# Mutating a nanobody against a GlxA family regulator

The target is a bacterial GlxA family transcriptional regulator with an amidase domain, and the sequence used may be just one domain of it.

Target sequence: MSAVGITPATWVEEARVSAARHLLEQGSEAPKQVAAHCGFADADVLRRAFVRHVGVTPAEYRKRFATISE

The site is mostly helical, with a few loop residues at its edges. The binder is a nanobody (VHH), numbered sequentially along its chain rather than by an antibody scheme.

Starting nanobody: QVQLQESGGGLVMTGGSLRLSCAVSGRTFSILAVAWFRQAPGKEREFVSGMSWLSGSTYSADSVKDRFTISRDKTKNTVYLQMNSLKPEDTAVYYCAAMLATGPGLGVRPEDYDYWGQGTQVTVSS

Structure prediction before any mutation:
Amino acid sequence: MSAVGITPATWVEEARVSAARHLLEQGSEAPKQVAAHCGFADADVLRRAFVRHVGVTPAEYRKRFATISE
Amino acid sequence: QVQLQESGGGLVMTGGSLRLSCAVSGRTFSILAVAWFRQAPGKEREFVSGMSWLSGSTYSADSVKDRFTISRDKTKNTVYLQMNSLKPEDTAVYYCAAMLATGPGLGVRPEDYDYWGQGTQVTVSS
């Protein structure tokens, strides 16, 4: 399909970021482990994708969530 | 480690509606997405509609996006495909499939999916 519109890659990327959010909320796995479990090539790829969809870094997200859930 | 079982197929007239169900069980926490595929006689399996397991966001093939809706009942771990305004060309075996988070693909090819149901026949008559 055209790279201009909504693509399967964009849909799957959102799905991987959603899985990463879930892992960040549940535990203390390092970014490398979170990336691997969610199908990202490395932690930097995860970080960039996460910021695109969530608006903050994985580390910042975890800090904010940990403060709330304690 | 994930099991999928489709139901709800059958014979329906052109213009009619049908709802397919896919019961998902096993280690569901590892699922990235669930999607419906279909295969008509003599054709390759083709992507129909998919849903992100955790967020619920969806993606559908252009040929069905205005007529088919994928949805999920989280309490039952069941994914549905509501098919409206059915046409004879929708006749096919419909498969439910699950893609794991660590899977390598873009989510629209059969080889991107790790677990498959047995399929359910949908026949749309004139």

At the start, target Trp11 lies against binder Ala33, Phe47 and Tyr59. Target Glu14 hydrogen-bonds with two serines of the binder's CDR2 loop, and target Arg16 with the CDR3 backbone.

Nothing here is measured in a lab: the structures are predicted, and each effect is judged by how the prediction model scores the interface. Each step makes one mutation in the baseline, the best design so far.

## Tyr59Asp

Binder Tyr59, in CDR2, rests on target Ile6, Thr7, Pro8 and Trp11. What does aspartate do here?

The mutation is predicted to be severely damaging, and no reliable complex emerges. A short, charged side chain probably cannot replace the ring on this largely nonpolar patch.

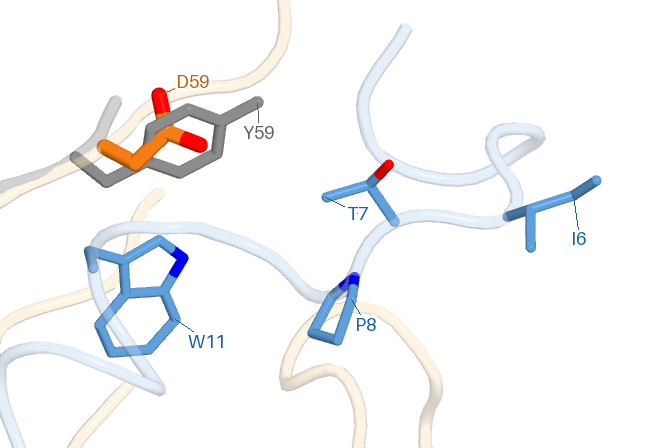
Tyr59Asp is shown with the old side chain in gray, the new one in orange, and target Ile6, Thr7, Pro8 and Trp11 in blue. The close-ups each come from a single predicted structure, whose polar contacts are dashed; a bond that most other predictions lack is treated as absent in the text.

## Leu32Tyr

In CDR1, Leu32 packs against target Ala15 and Arg16. How does tyrosine compare?

It is far inferior by the score, and the nanobody's placement becomes uncertain. The ring may be too large for the space beside the helix.

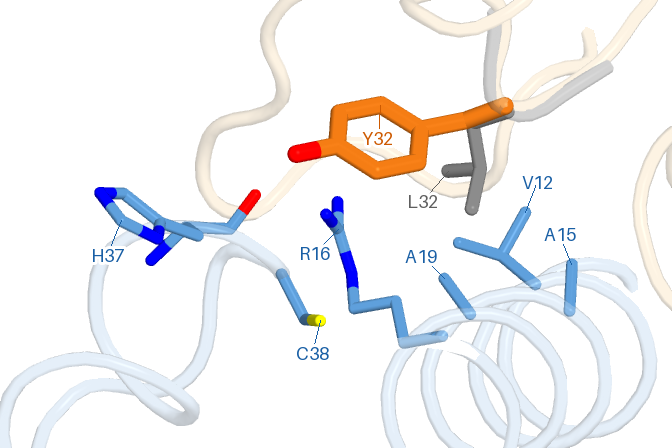
Leu32Tyr is overlaid on the earlier pose, near target Val12, Ala15, Arg16 and Ala19.

## Gly50Leu

Gly50 of CDR2 only grazes target Trp11. What happens when it becomes leucine?

The calculation strongly disfavors the change and yields no trustworthy pose. Glycine's lack of a side chain may leave room that the tryptophan needs.

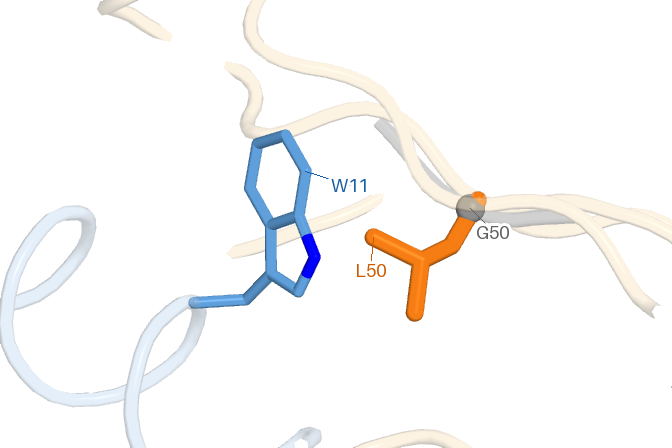
Gly50Leu appears beside target Trp11.

## Ser55Arg

Ser55 in CDR2 hydrogen-bonds to target Glu14. How does arginine fare next to this acid?

It is computed to be unfavorable, with no dependable pose. Despite the complementary charge, arginine is perhaps too long to reproduce serine's close hydrogen bond.

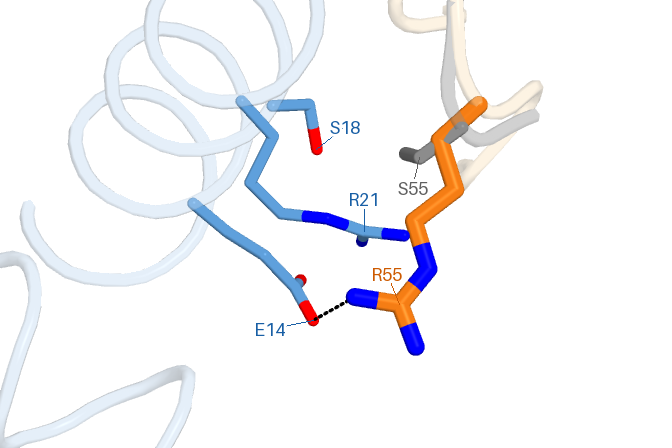
Ser55Arg is drawn with target Glu14, Ser18 and Arg21.

## Tyr59Val

Binder Tyr59 spans target Ile6, Thr7, Pro8 and Trp11. What follows from substituting valine?

The variant is inferior by the score, though less so than with aspartate. Its contacts are uncertain, but valine plausibly keeps some nonpolar character while lacking the ring's reach.

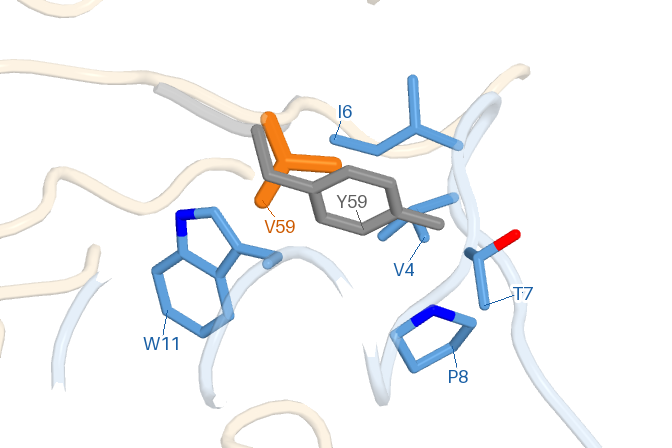
Tyr59Val is shown near target Ile6, Thr7, Pro8 and Trp11.

## Ser52Glu

Ser52 of CDR2 sits against target Ala15. What is the effect of glutamate?

It is predicted to be highly damaging, leaving the binding mode unresolved. The longer side chain may crowd the helix and bring negative charge near target Glu14.

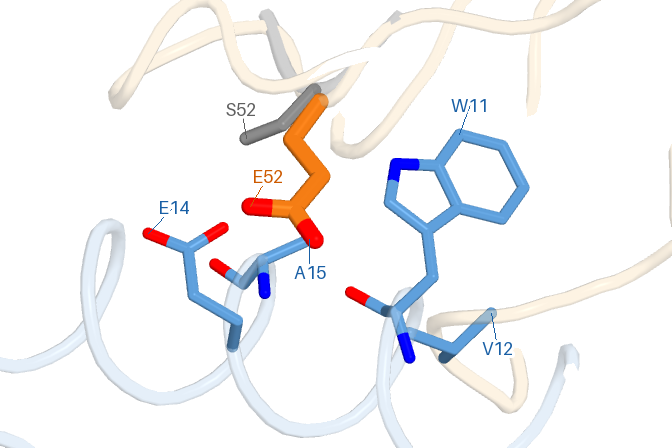
Ser52Glu is laid onto the earlier pose, with target Trp11, Glu14 and Ala15.

## Ser55Phe

Binder Ser55 offers its hydroxyl to target Glu14. How does phenylalanine do in its place?

It is disfavored by the calculation, and no convincing pose results. As with arginine, losing a small hydrogen-bonding partner is the likely cost.

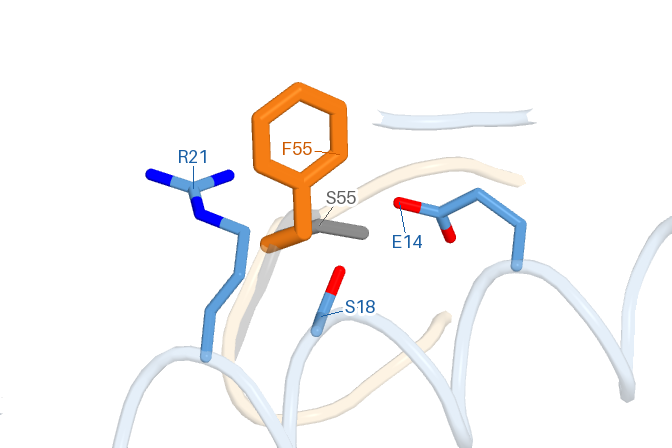
Ser55Phe is superimposed on the earlier pose, beside target Glu14, Ser18 and Arg21.

## Pro104Arg

Pro104, in CDR3, brushes target Arg16. What does arginine change?

The mutation is predicted to be tolerated, with no clear gain, so the starting design remains the baseline. Arg104 lightly touches target Arg16, Gly39, Phe40 and Ala41, and binder Ala101 gains a backbone hydrogen bond with target Gly39. Position 104 seems peripheral.

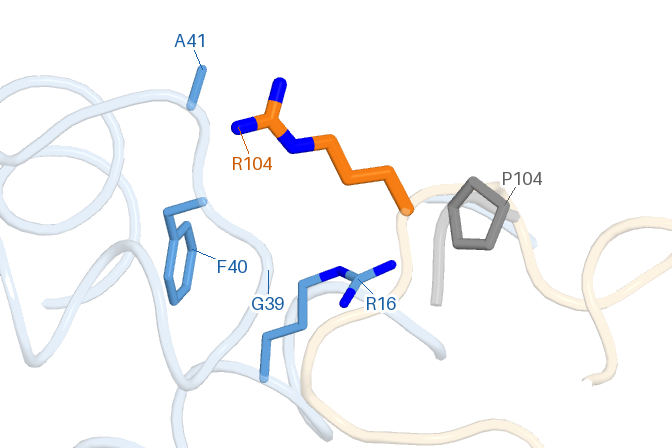
Pro104Arg appears with target Arg16, Gly39, Phe40 and Ala41.

## Thr102Gly

Thr102 of CDR3 leans on target His37. What comes of removing its side chain?

The change is computed to be favorable, and Gly102 enters the baseline. It skims target Ala36, His37, Cys38 and Gly39, while binder Ala101 loses its backbone hydrogen bond to target Arg16. These contacts do not explain the gain, though glycine may let the loop settle more comfortably.

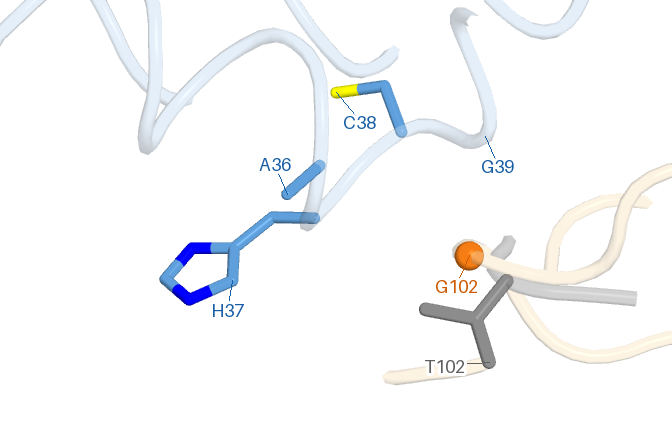
Thr102Gly is shown by target Ala36, His37, Cys38 and Gly39.

## Gly102Pro

Binder Gly102 now lies lightly along target Ala36 through Gly39. How does proline compare?

It is far inferior by the score, with no credible pose. Proline restricts the backbone and removes its amide hydrogen, either of which could upset the loop's fit.

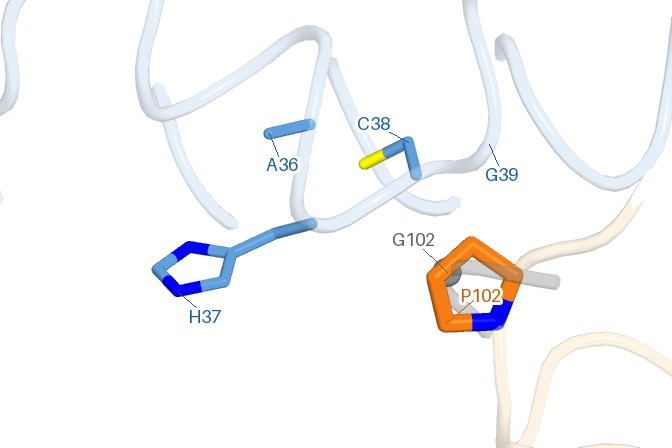
Gly102Pro is drawn beside target Ala36 through Gly39.

## Tyr59Lys

The ring of binder Tyr59 covers target Ile6, Thr7, Pro8 and Trp11. What happens with lysine?

The calculation heavily disfavors it and cannot place the nanobody reliably. With both charges faring badly and valine also falling short, this patch appears to prefer a broad, uncharged side chain.

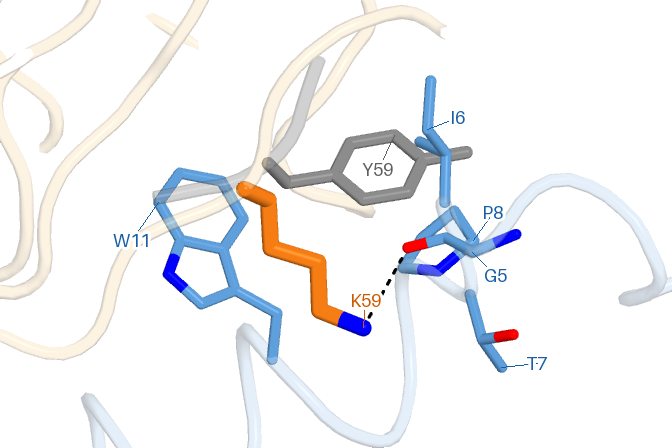
Tyr59Lys appears near target Ile6, Thr7, Pro8 and Trp11.

## Ala33Asp

Ala33 in CDR1 contacts target Trp11. How does aspartate fare there?

It is computed to be very unfavorable, and the pose is uncertain. Burying a carboxylate against the tryptophan would probably strip away its water with little in return.

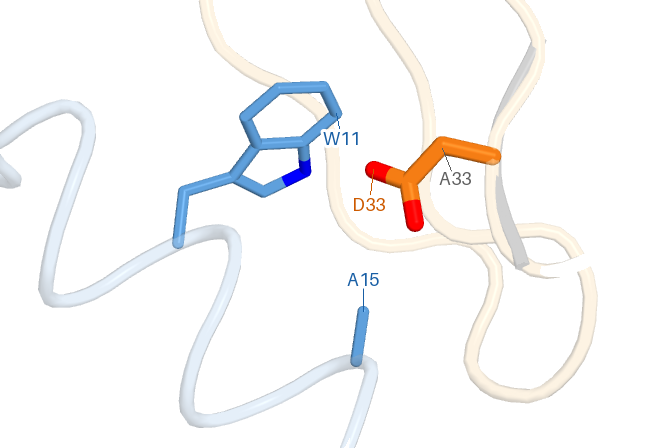
Ala33Asp is overlaid on the earlier pose, with target Trp11 and Ala15.

## Ala33Leu

Binder Ala33 meets target Trp11 with a side chain of one methyl group. What does leucine do?

This step is predicted to be strongly advantageous, and Leu33 joins Gly102 in the baseline. Leucine still lies against Trp11, and binder Leu106 gains packing with target Pro8. The larger nonpolar side chain likely fills the space around the tryptophan more fully.

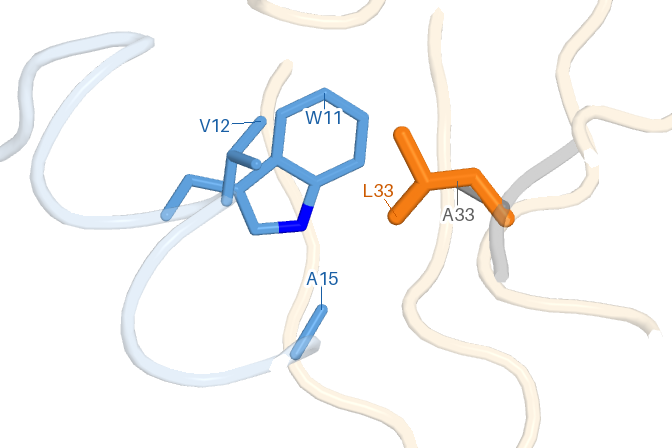
Ala33Leu is shown with target Trp11, Val12 and Ala15.

## Leu100Arg

Leu100 of CDR3 has no consistent contact with the target. What is the effect of arginine?

The two are about level by the score, and the baseline stands. Arg100 finds no lasting partner either, which probably explains the indifference.

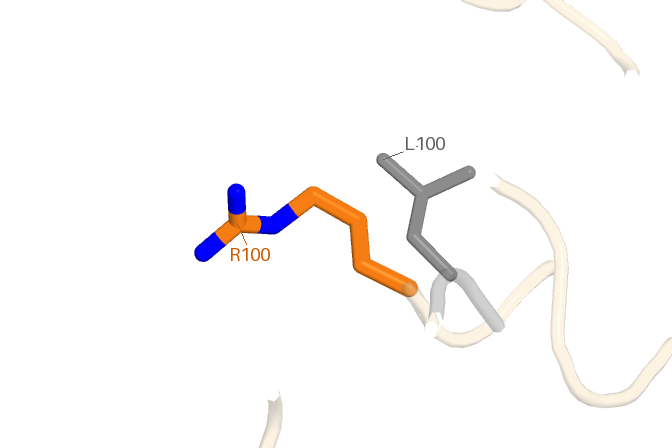
Leu100Arg is shown with no target residue near enough to draw.

## Leu32Asp

Binder Leu32 rests against target Ala15 and Arg16. What follows when it becomes aspartate?

The mutation is predicted to be severely damaging, without a reliable pose. Any attraction to Arg16 apparently cannot repay the lost packing. Taken with tyrosine, this suggests that both size and nonpolar character matter here.

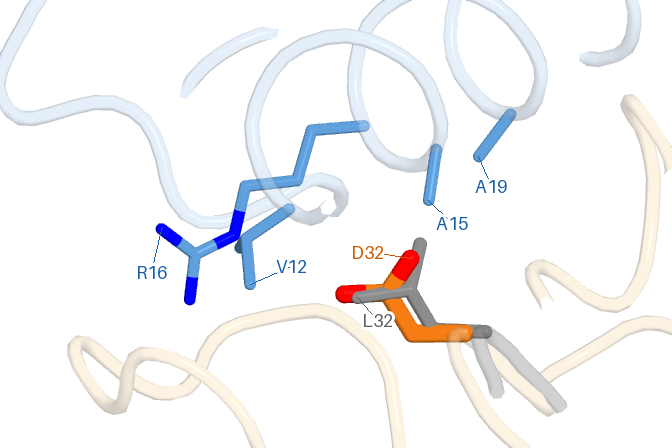
Leu32Asp is drawn with target Val12, Ala15, Arg16 and Ala19.

## Ala101Val

Ala101 in CDR3 makes glancing contact with target His37 and Cys38. How does valine compare?

It is computed to be neutral and is not carried forward. Val101 packs more fully on both residues, so extra contact at this edge seems to add little.

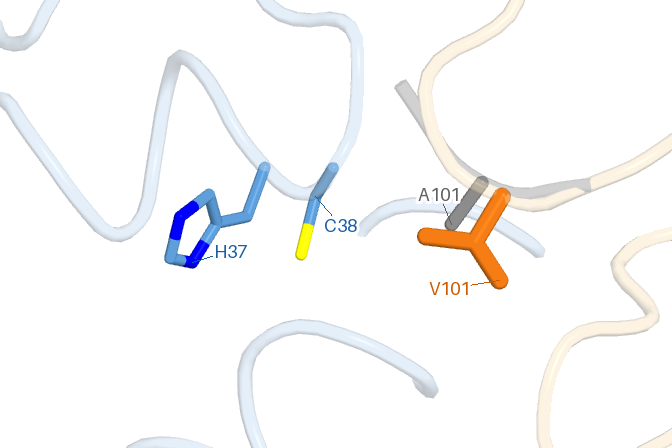
Ala101Val appears beside target His37 and Cys38.

## Gly102Glu

In the current baseline, binder Gly102 and target His37 share a backbone-to-backbone hydrogen bond. What does glutamate change?

It is predicted to be tolerated but no better, so glycine stays. Glu102 hydrogen-bonds to His37 and packs against it, and binder Ala101 gains backbone hydrogen bonds to target Arg16 and Gly39. Binder Leu106, however, loses its packing with target Pro8 and Ala9, so gains and losses may cancel.

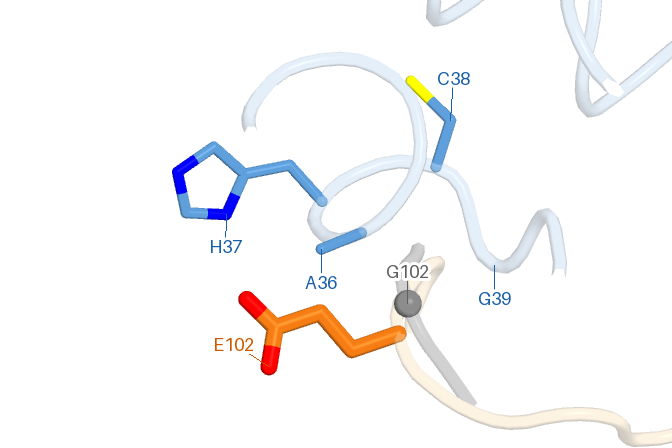
Gly102Glu is shown near target Ala36, His37, Cys38 and Gly39.

## Leu33Lys

Binder Leu33 presses against target Trp11. How does lysine fare?

The calculation strongly disfavors it, leaving no dependable pose, and leucine is kept. As with aspartate, the likely problem is charge in a nonpolar spot.

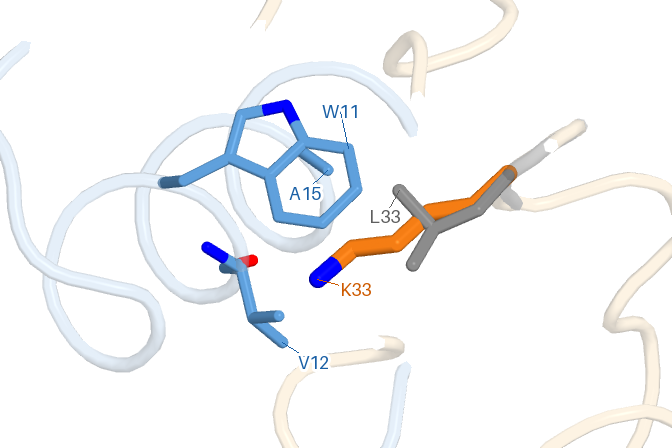
Leu33Lys is laid onto the earlier pose, beside target Trp11, Val12 and Ala15.

## The resulting design and what the target wants

The best design overall carries Thr102Gly and Ala33Leu. It is far superior to the start by the score, and its predicted interface is moderately confident.

Final nanobody: QVQLQESGGGLVMTGGSLRLSCAVSGRTFSILLVAWFRQAPGKEREFVSGMSWLSGSTYSADSVKDRFTISRDKTKNTVYLQMNSLKPEDTAVYYCAAMLAGGPGLGVRPEDYDYWGQGTQVTVSS

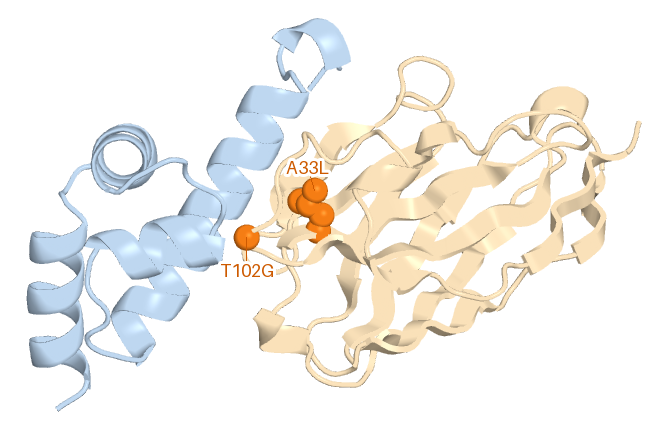
The whole final complex shows the target in pale blue and the binder in pale orange, with side chains that differ from the start as orange spheres.

The predictions favor a nonpolar surround for target Trp11: leucine at binder position 33, the broad ring of Tyr59, and glycine rather than leucine at 50. Along target Glu14, Ala15 and Arg16, they favor small polar serines at binder positions 52 and 55 and a medium-sized nonpolar leucine at 32. Binder Phe47, Leu54, Ser57, Gly103, Gly105, Leu106 and Val108 also make modelled contacts, but no mutation tests them.

In CDR3, the calculation prefers glycine to threonine at 102 and accepts glutamate about as readily as glycine, while the mutations tried at 100, 101 and 104 make little difference. The predictions argue against charge at binder positions 33 and 59, acidic residues at 32 and 52, added bulk at 32, 50 and 55, and proline at 102.